The site on this diacylglycerol O-acyltransferase from Mycobacteriaceae posed a mixed chemical problem. A β-strand offered backbone groups in need of hydrogen-bond partners, while the surface around it combined aromatic and aliphatic side chains with scattered charges. A 64-residue minibinder had to accommodate all of these at once. Every structure and every effect on binding described here was computed, not measured.

Target sequence: MGNVLDLVDQGMFVGERATGTTALLQCVWVYDRAIDVEGLRTFHRHLQRGRLSRLIERSPLPFGRHRWVSDGHPPRVEIVTSARPREHFDTRLTEQTNAHLDAERGPGWHLATVPFTDGGSGVSLVISHCLTDGLGLCQALADAASGREAALAWPAAG

Starting binder: MKRLLKILKKEYKKLKAELKQGGVSSELIKIKKEGITVSIYIRNRLISDPEIKFHIILTIKDNN

Backbone model:
């Protein structure tokens, strides 16, 4: 019952489908040292337990309101092991936005890291804008970074 | 694009207010044809220490 899209969320989804476009939010971190990979895996698990672990199920009714459902196939974190030049990071960020994110069929987001040849590292988190607005993004990041467990459960599709 | 940019600027103002309330700094860096880039300073104890900034880039893609 509490999983119906609000009108703003539904408007964004319908608009993207009608225009054949996808709106993405990409969070980017750059470090001057190697990333703590186990810390990143933990951050990824925490993200999976909140608002990002949902997808949109369309109403079977014309003009009906859509609802949030559980993402049965949550995305895996991408951990690149071979270092790449730091000056290539902008190109990699663009490649990450070419991931086929889909708030209806999934996956709805993608977290990746790459080590740089100079010893630093880059992190990219790309999210369908259908899954969150700016406020929700801030909350999801804060919860994941702090280790707080999200108590949200989404119903199964169908 | 002008309507989307207005919406994005509203979202930035909301995000900035929420982050300030939580003690996190943010700075608008640039506005491009394809989006708004914001630098946000947040401590992420699970990924790295010390504190680092990060960017949020809103992008609209043509699905072809």
């Amino acid at each position: 019952m509490g999983n119906v899209l609000d009108l703003v969320d539904q408007g964004m989804f319908v608009g993207e489908r009608a225009t054949g476009t996808t709106a993405l939010l990409q969070c980017v971190w750059v470090y001057d040292r190697a990333i703590d990979v186990e810390g990143l895996r933990t951050f990824h698990r925490h993200l999976q337990r909140g608002r990002l672990s949902r997808l949109i199920e369309r109403s079977p009714l014309p003009f009906g309101r859509h609802r949030w459902v559980s993402d049965g196939h949550p995305p895996r974190v991408e951990i690149v092991t071979s270092a790449r030049p730091r000056e290539h990071f902008d190109t990699r960020l663009t490649e990450q936005t070419n991931a086929h994110l889909d708030a209806e069929r999934g996956p709805g987001w993608h977290l990746a890291t790459v080590p740089f040849t100079d010893g630093g590292s880059g992190v990219s988190l790309v999210i369908s804008h259908c899954l969150t607005d700016g406020l929700g993004l801030c909350q999801a990041l804060a919860d994941a970074a702090s280790g707080r467990e999200a108590a949200l459960a989404w119903p199964a599709a169908g | 694009m002008k309507r989307l940019l207005k919406i994005l600027k509203k979202e930035y103002k909301k995000l900035k207010a929420e982050l300030k309330q939580g003690g996190v700094s943010s700075e608008l860096i640039k506005i491009k044809k394809e989006g708004i880039t914001v630098s946000i300073y947040i401590r992420n104890r699970l990924i790295s220490d010390p504190e680092i900034k990060f960017h949020i880039i809103l992008t609209i893609k043509d699905n072809n």

In the starting model, the binder's third strand paired with the target's backbone from Thr22 to Val28. Binder Ile52 and Phe54 lay against target Trp29, the preceding loop reached target Phe43, and the first helix touched target Cys138. Each round mutated the baseline, the best design up to that point.

The first round tried I52V, which scored below the baseline. Ile52, in the loop leading into the pairing strand, had rested on target Trp29 and Tyr31. Valine is only one carbon smaller, yet the variant could not be placed with confidence, suggesting that these rings needed the longer side chain.

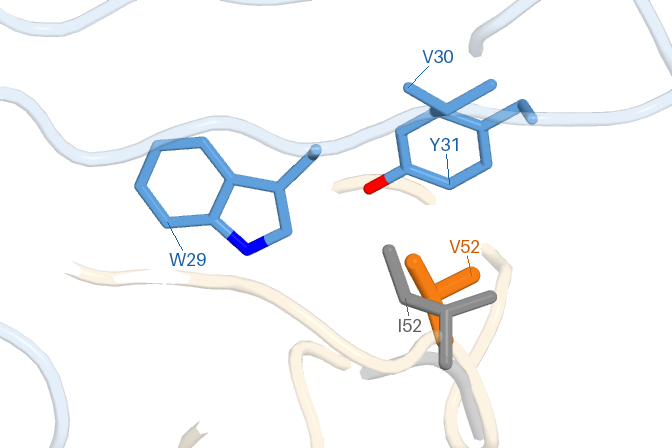
I52V beside target Trp29, Val30 and Tyr31, with the old side chain gray, the new one orange and the target's residues blue. Only one of the repeated predictions is pictured each time, with dashes for its possible hydrogen bonds; the description keeps to bonds found in a majority of the models.

Round two combined L46F, F54M, K61P and N64D, and the modelled interface deteriorated. No reliable pose emerged. Binder Leu46 had contacted target Phe43 and Ala145, Phe54 had covered target Cys27, Trp29 and Leu141, and Asn64 had only grazed the target. Binder Lys61 had paired with the backbone of target Thr22, so proline, which lacks an amide hydrogen, was a plausible culprit, though it was not tested alone.

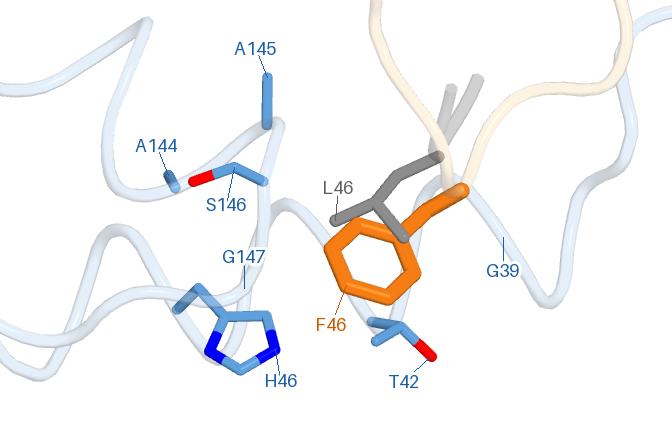
L46F near target Thr42, His46, Ala144 and Ala145.

With L15Q, I47M, D49Q and F54L, round three also scored below the baseline and left the binder's position uncertain. The set altered Ile47, which had nestled among target Tyr31, Ile35, Leu40 and Phe43, and Asp49, which had a backbone hydrogen bond with target Arg33. It also removed the ring at binder position 54 and made the peripheral Leu15 polar. Any of these could have contributed.

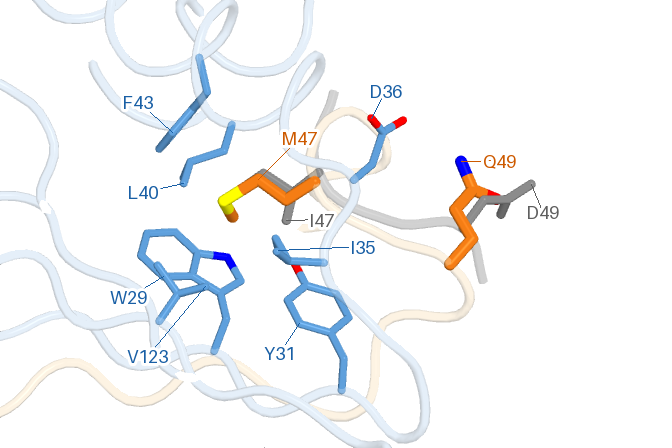
I47M and D49Q with target Trp29, Tyr31, Ile35, Leu40 and Phe43.

Round four made F54E alone, and the modelled interface deteriorated, again without a dependable pose. Glutamate would bring a charge to the nonpolar patch of target Cys27, Trp29 and Leu141, probably at a high cost in desolvation. The earlier methionine and leucine variants were consistent with a preference for an aromatic ring, but both carried other mutations.

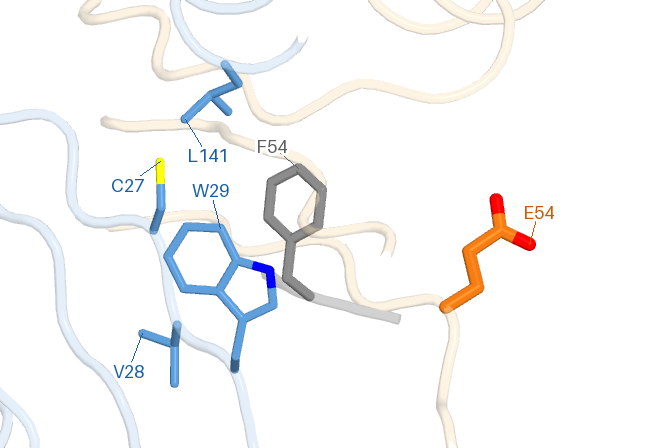
F54E laid onto the earlier design's pose, beside target Cys27, Trp29 and Leu141.

In round five, L28D scored far above the baseline and was carried forward. This binder loop position made no lasting contact with the target as either leucine or aspartate. Elsewhere, binder Leu15 gained contact with target Leu25 and binder Leu19 with target Gly134, while binder Leu46 left the target and Ile47 lost target Tyr31. The effect was presumably indirect, with a more polar loop perhaps changing how the binder folded or sat.

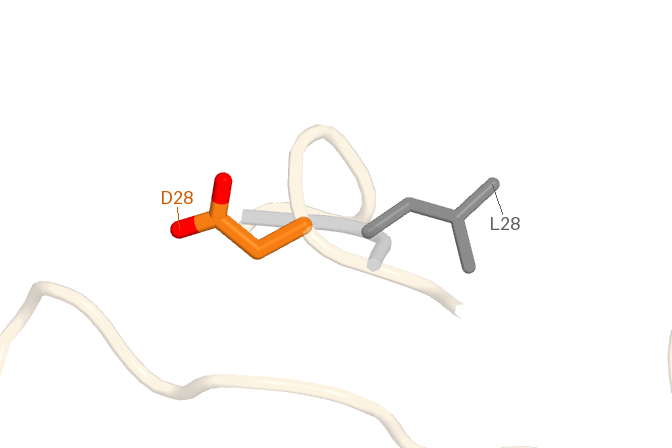
L28D, with no target residue close enough to be drawn.

E18V, K32N, D49F and I52F followed in round six, and the modelled interface deteriorated sharply, leaving no trustworthy placement. Binder Glu18, in the helix, had lain against target Asp133 and Gly134 and hydrogen-bonded to the latter's backbone, which valine's side chain cannot do. Phenylalanines added bulk at binder position 52, by target Tyr31, and position 49, by target Arg33. Binder Lys32 had made no steady contact. The individual effects could not be separated.

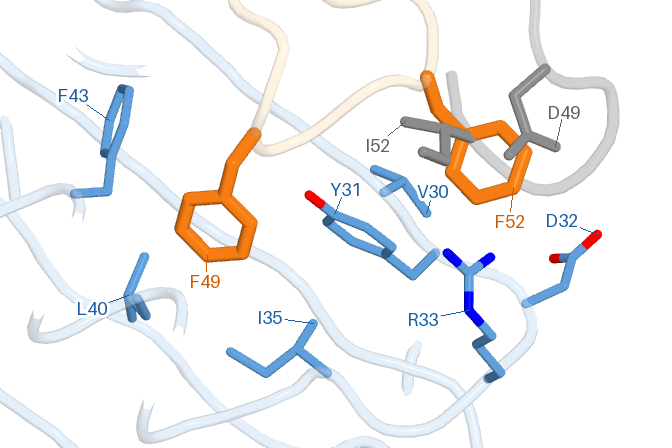
D49F and I52F laid onto the earlier design's pose, near target Tyr31, Asp32, Arg33 and Ile35.

Round seven's I56T scored far below the baseline. Both residues, in the pairing strand, merely brushed target Gln26, Cys27 and Leu137. Neighbouring binder Ile57 lost contact with target Val28, but other contacts appeared, so these shifts hardly explained so large a drop. Possibly the hydroxyl was poorly accommodated in a space that suited hydrocarbon.

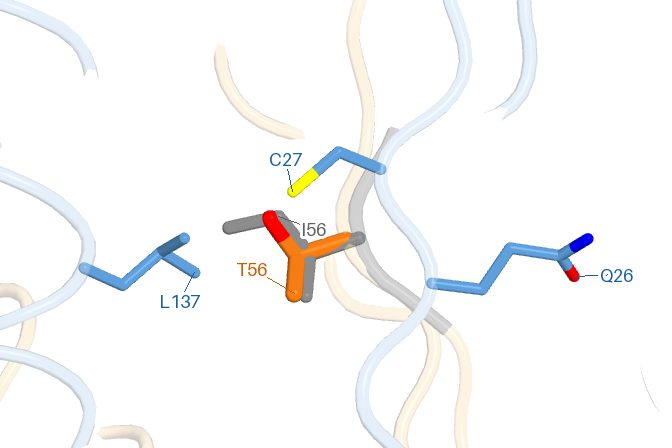
I56T next to target Gln26, Cys27 and Leu137.

Round eight tested E18Y, and the modelled interface deteriorated severely. Binder Glu18 sat close to the like charge of target Asp133, but it also hydrogen-bonded to the backbone of target Gly134, at the start of a helix where a carboxylate is often welcome. With tyrosine, no convincing complex was predicted. As the valine variant had hinted, that polar interaction may have outweighed any repulsion.

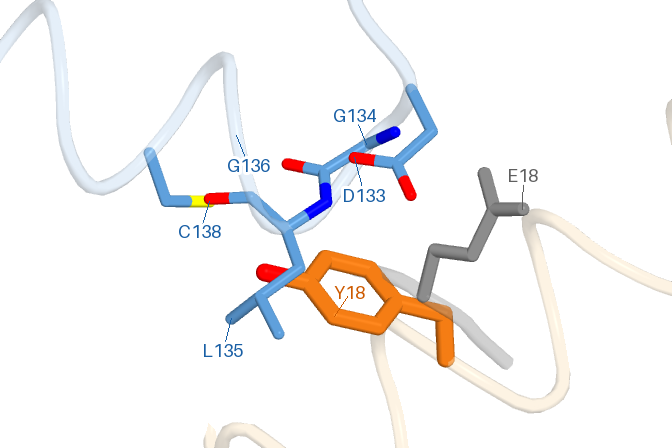
E18Y laid onto the earlier design's pose, beside target Asp133, Gly134 and Leu135.

The modelled interface improved with H55R in round nine, and this became the baseline. Arginine preserved histidine's backbone pairing and packing with target Val28 and added a salt bridge to target Asp90. Its long, positively charged side chain probably helped by reaching from the strand to an acid on the adjacent helix.

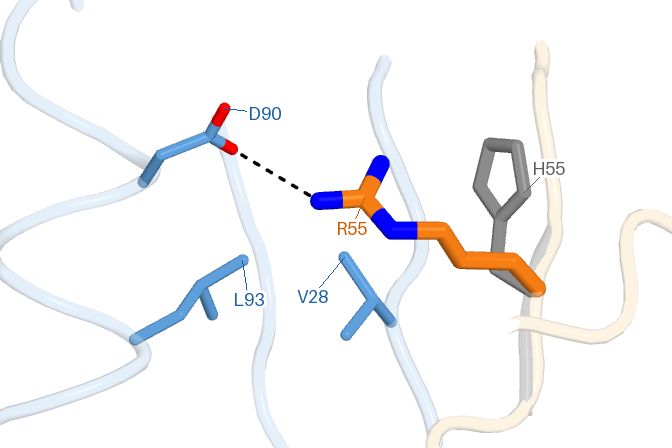
H55R with target Val28, Asp90 and Leu93.

Round ten brought G22A, K53E, R55L and I60V, which together scored below the baseline. Binder positions 53 and 55 kept their backbone bonds to target Val30 and Val28, and the new Ala22 met target Cys138. However, Leu55 could not bridge to target Asp90, the shorter Val60 retained target Ala23 but lost Thr21, and binder Lys61 slipped off target Leu24. Intact strand pairing was apparently not sufficient.

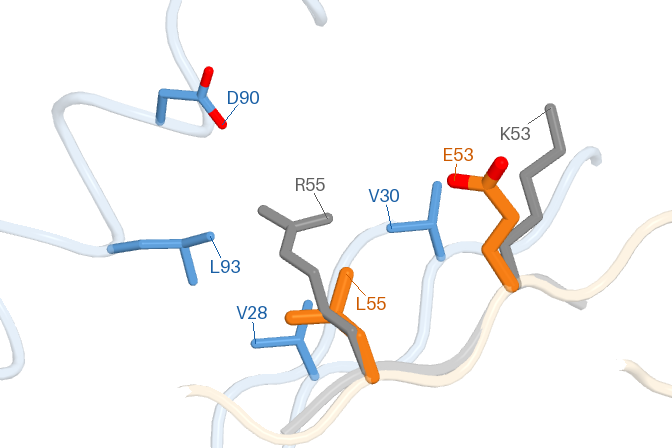
R55L and K53E near target Val28, Val30, Asp90 and Leu93.

L5K, G22A, I31T and I36N scored above the baseline in round eleven and were all kept. Binder Gly22 had scarcely reached target Leu135 and Cys138, whereas alanine, which also favors helices, set its methyl against Cys138. The other mutations replaced hydrophobic residues with polar ones away from the interface. Either kind of change might have helped, and G22A had also been in the preceding, lower-scoring set.

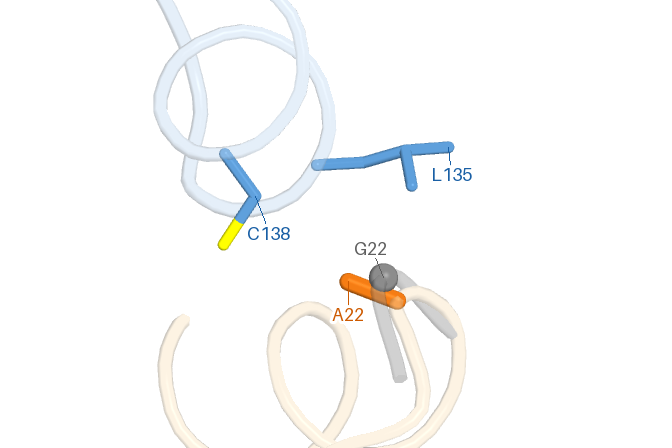
G22A beside target Leu135 and Cys138.

R55F, in round twelve, scored about level with the baseline and was not adopted. Phenylalanine kept the backbone bond and packing with target Val28 but gave up the salt bridge. Binder Lys32 now formed a salt bridge with target Asp90, and binder Tyr41 hydrogen-bonded to it. Since the leucine variant had shown no such compensation, having a partner for Asp90 may have mattered more than which residue supplied it.

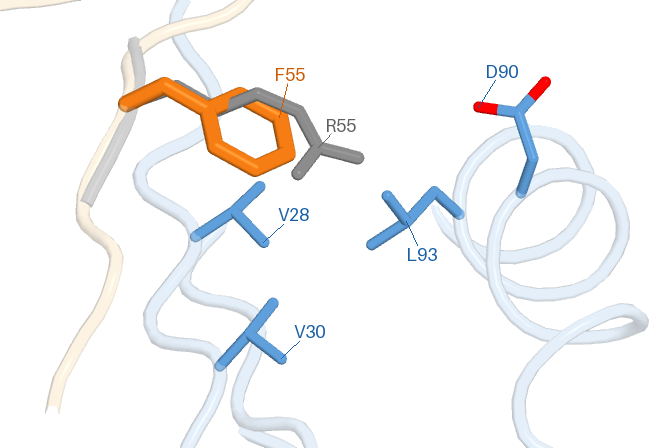
R55F with target Val28, Val30, Asp90 and Leu93.

Round thirteen introduced E11R, R43K, L46S and I47K; the modelled interface improved, and the set was carried forward. Binder Glu11 had only skimmed target Met12 and His129, while arginine lay against Met12. Binder positions 43, 46 and 47 made no steady contact before or after, so shedding hydrophobic side chains that the interface no longer used may have helped. Binder Glu51 lost a backbone bond with target Asp32 and sat near its like charge, without cancelling the gain.

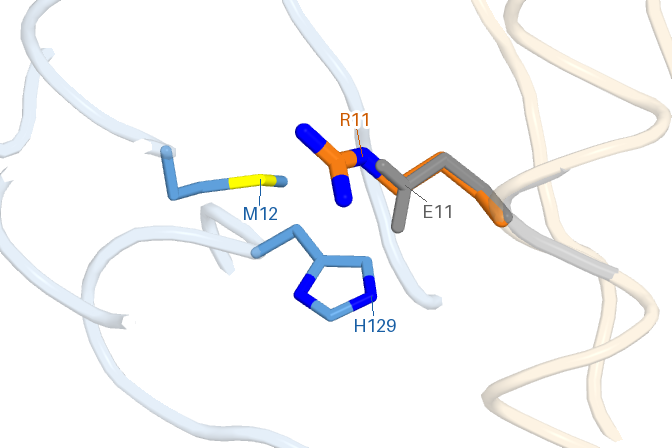
E11R beside target Met12 and His129.

In round fourteen, L4I left the modelled interface essentially unchanged, and the baseline stood. Near the start of the binder's helix, both isomers made only glancing contact with target Thr21, so branching probably mattered little.

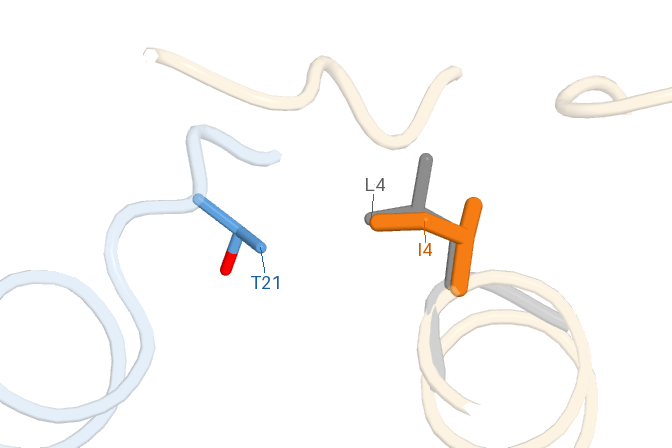
L4I near target Thr21.

R11L scored roughly even with the baseline in round fifteen and was not retained. Leucine rested on target Met12 as arginine had, while binder Glu18 gained contact with target Leu135 and binder Leu15 lost target Leu25. Position 11 therefore seemed to need no positive charge, only some hydrocarbon to lay against the methionine.

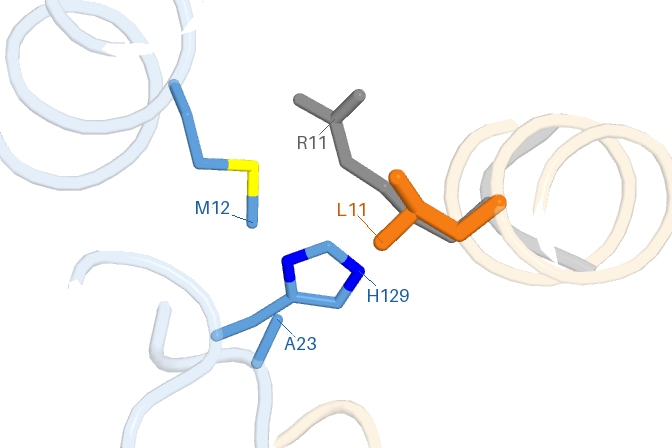
R11L with target Met12, Ala23 and His129.

Round sixteen combined K14A, I56V, L58Y and K61N, and scored far below the baseline, with no credible pose. Binder Lys14 and Ile56 had touched the target only lightly, though position 56 had already proved sensitive. Tyrosine enlarged binder Leu58, which had fitted against target Leu25. Asparagine shortened binder Lys61, which had stretched along target Leu24 and Thr97 and hydrogen-bonded to the Thr97 backbone. No single mutation could be blamed.

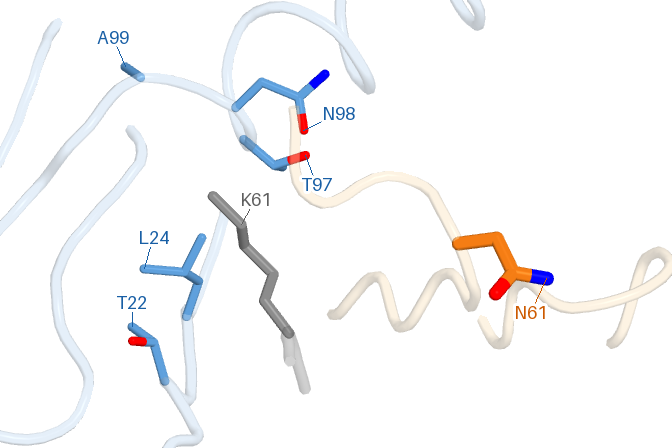
K61N laid onto the earlier design's pose, near target Thr22, Leu24 and Thr97.

The best design was the one from round thirteen, carrying L5K, E11R, G22A, L28D, I31T, I36N, R43K, L46S, I47K and H55R. It scored far above the start, and its interface was predicted with confidence.

Final binder: MKRLKKILKKRYKKLKAELKQAGVSSEDIKTKKEGNTVSIYIKNRSKSDPEIKFRIILTIKDNN

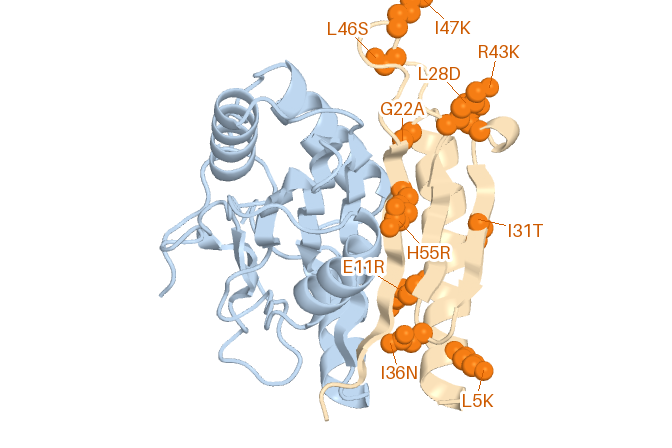
The whole final complex, with the target pale blue, the binder pale orange and side chains that differ from the start as orange spheres.

The predictions favored a binder whose residues 53 to 63 paired with the target's backbone from Val30 to Gly20. Single mutations supported keeping binder Ile52 and Phe54 over the patch around target Trp29, a nonpolar Ile56, and Glu18 at target Gly134. Target Asp90 appeared to want a polar partner such as binder Arg55. Evidence from combined mutations, less certain, favored binder Leu58 on target Leu25, Ile60 on Ala23, Lys61 along Leu24 and Thr97, Ala22 on Cys138, and arginine at position 11 on Met12, where leucine did about as well. Away from the interface, the models preferred polar residues, most clearly binder Asp28. They argued against shortening Ile52, placing a charge at binder position 54 or a hydroxyl at 56, and removing Glu18 merely because another acid lay nearby.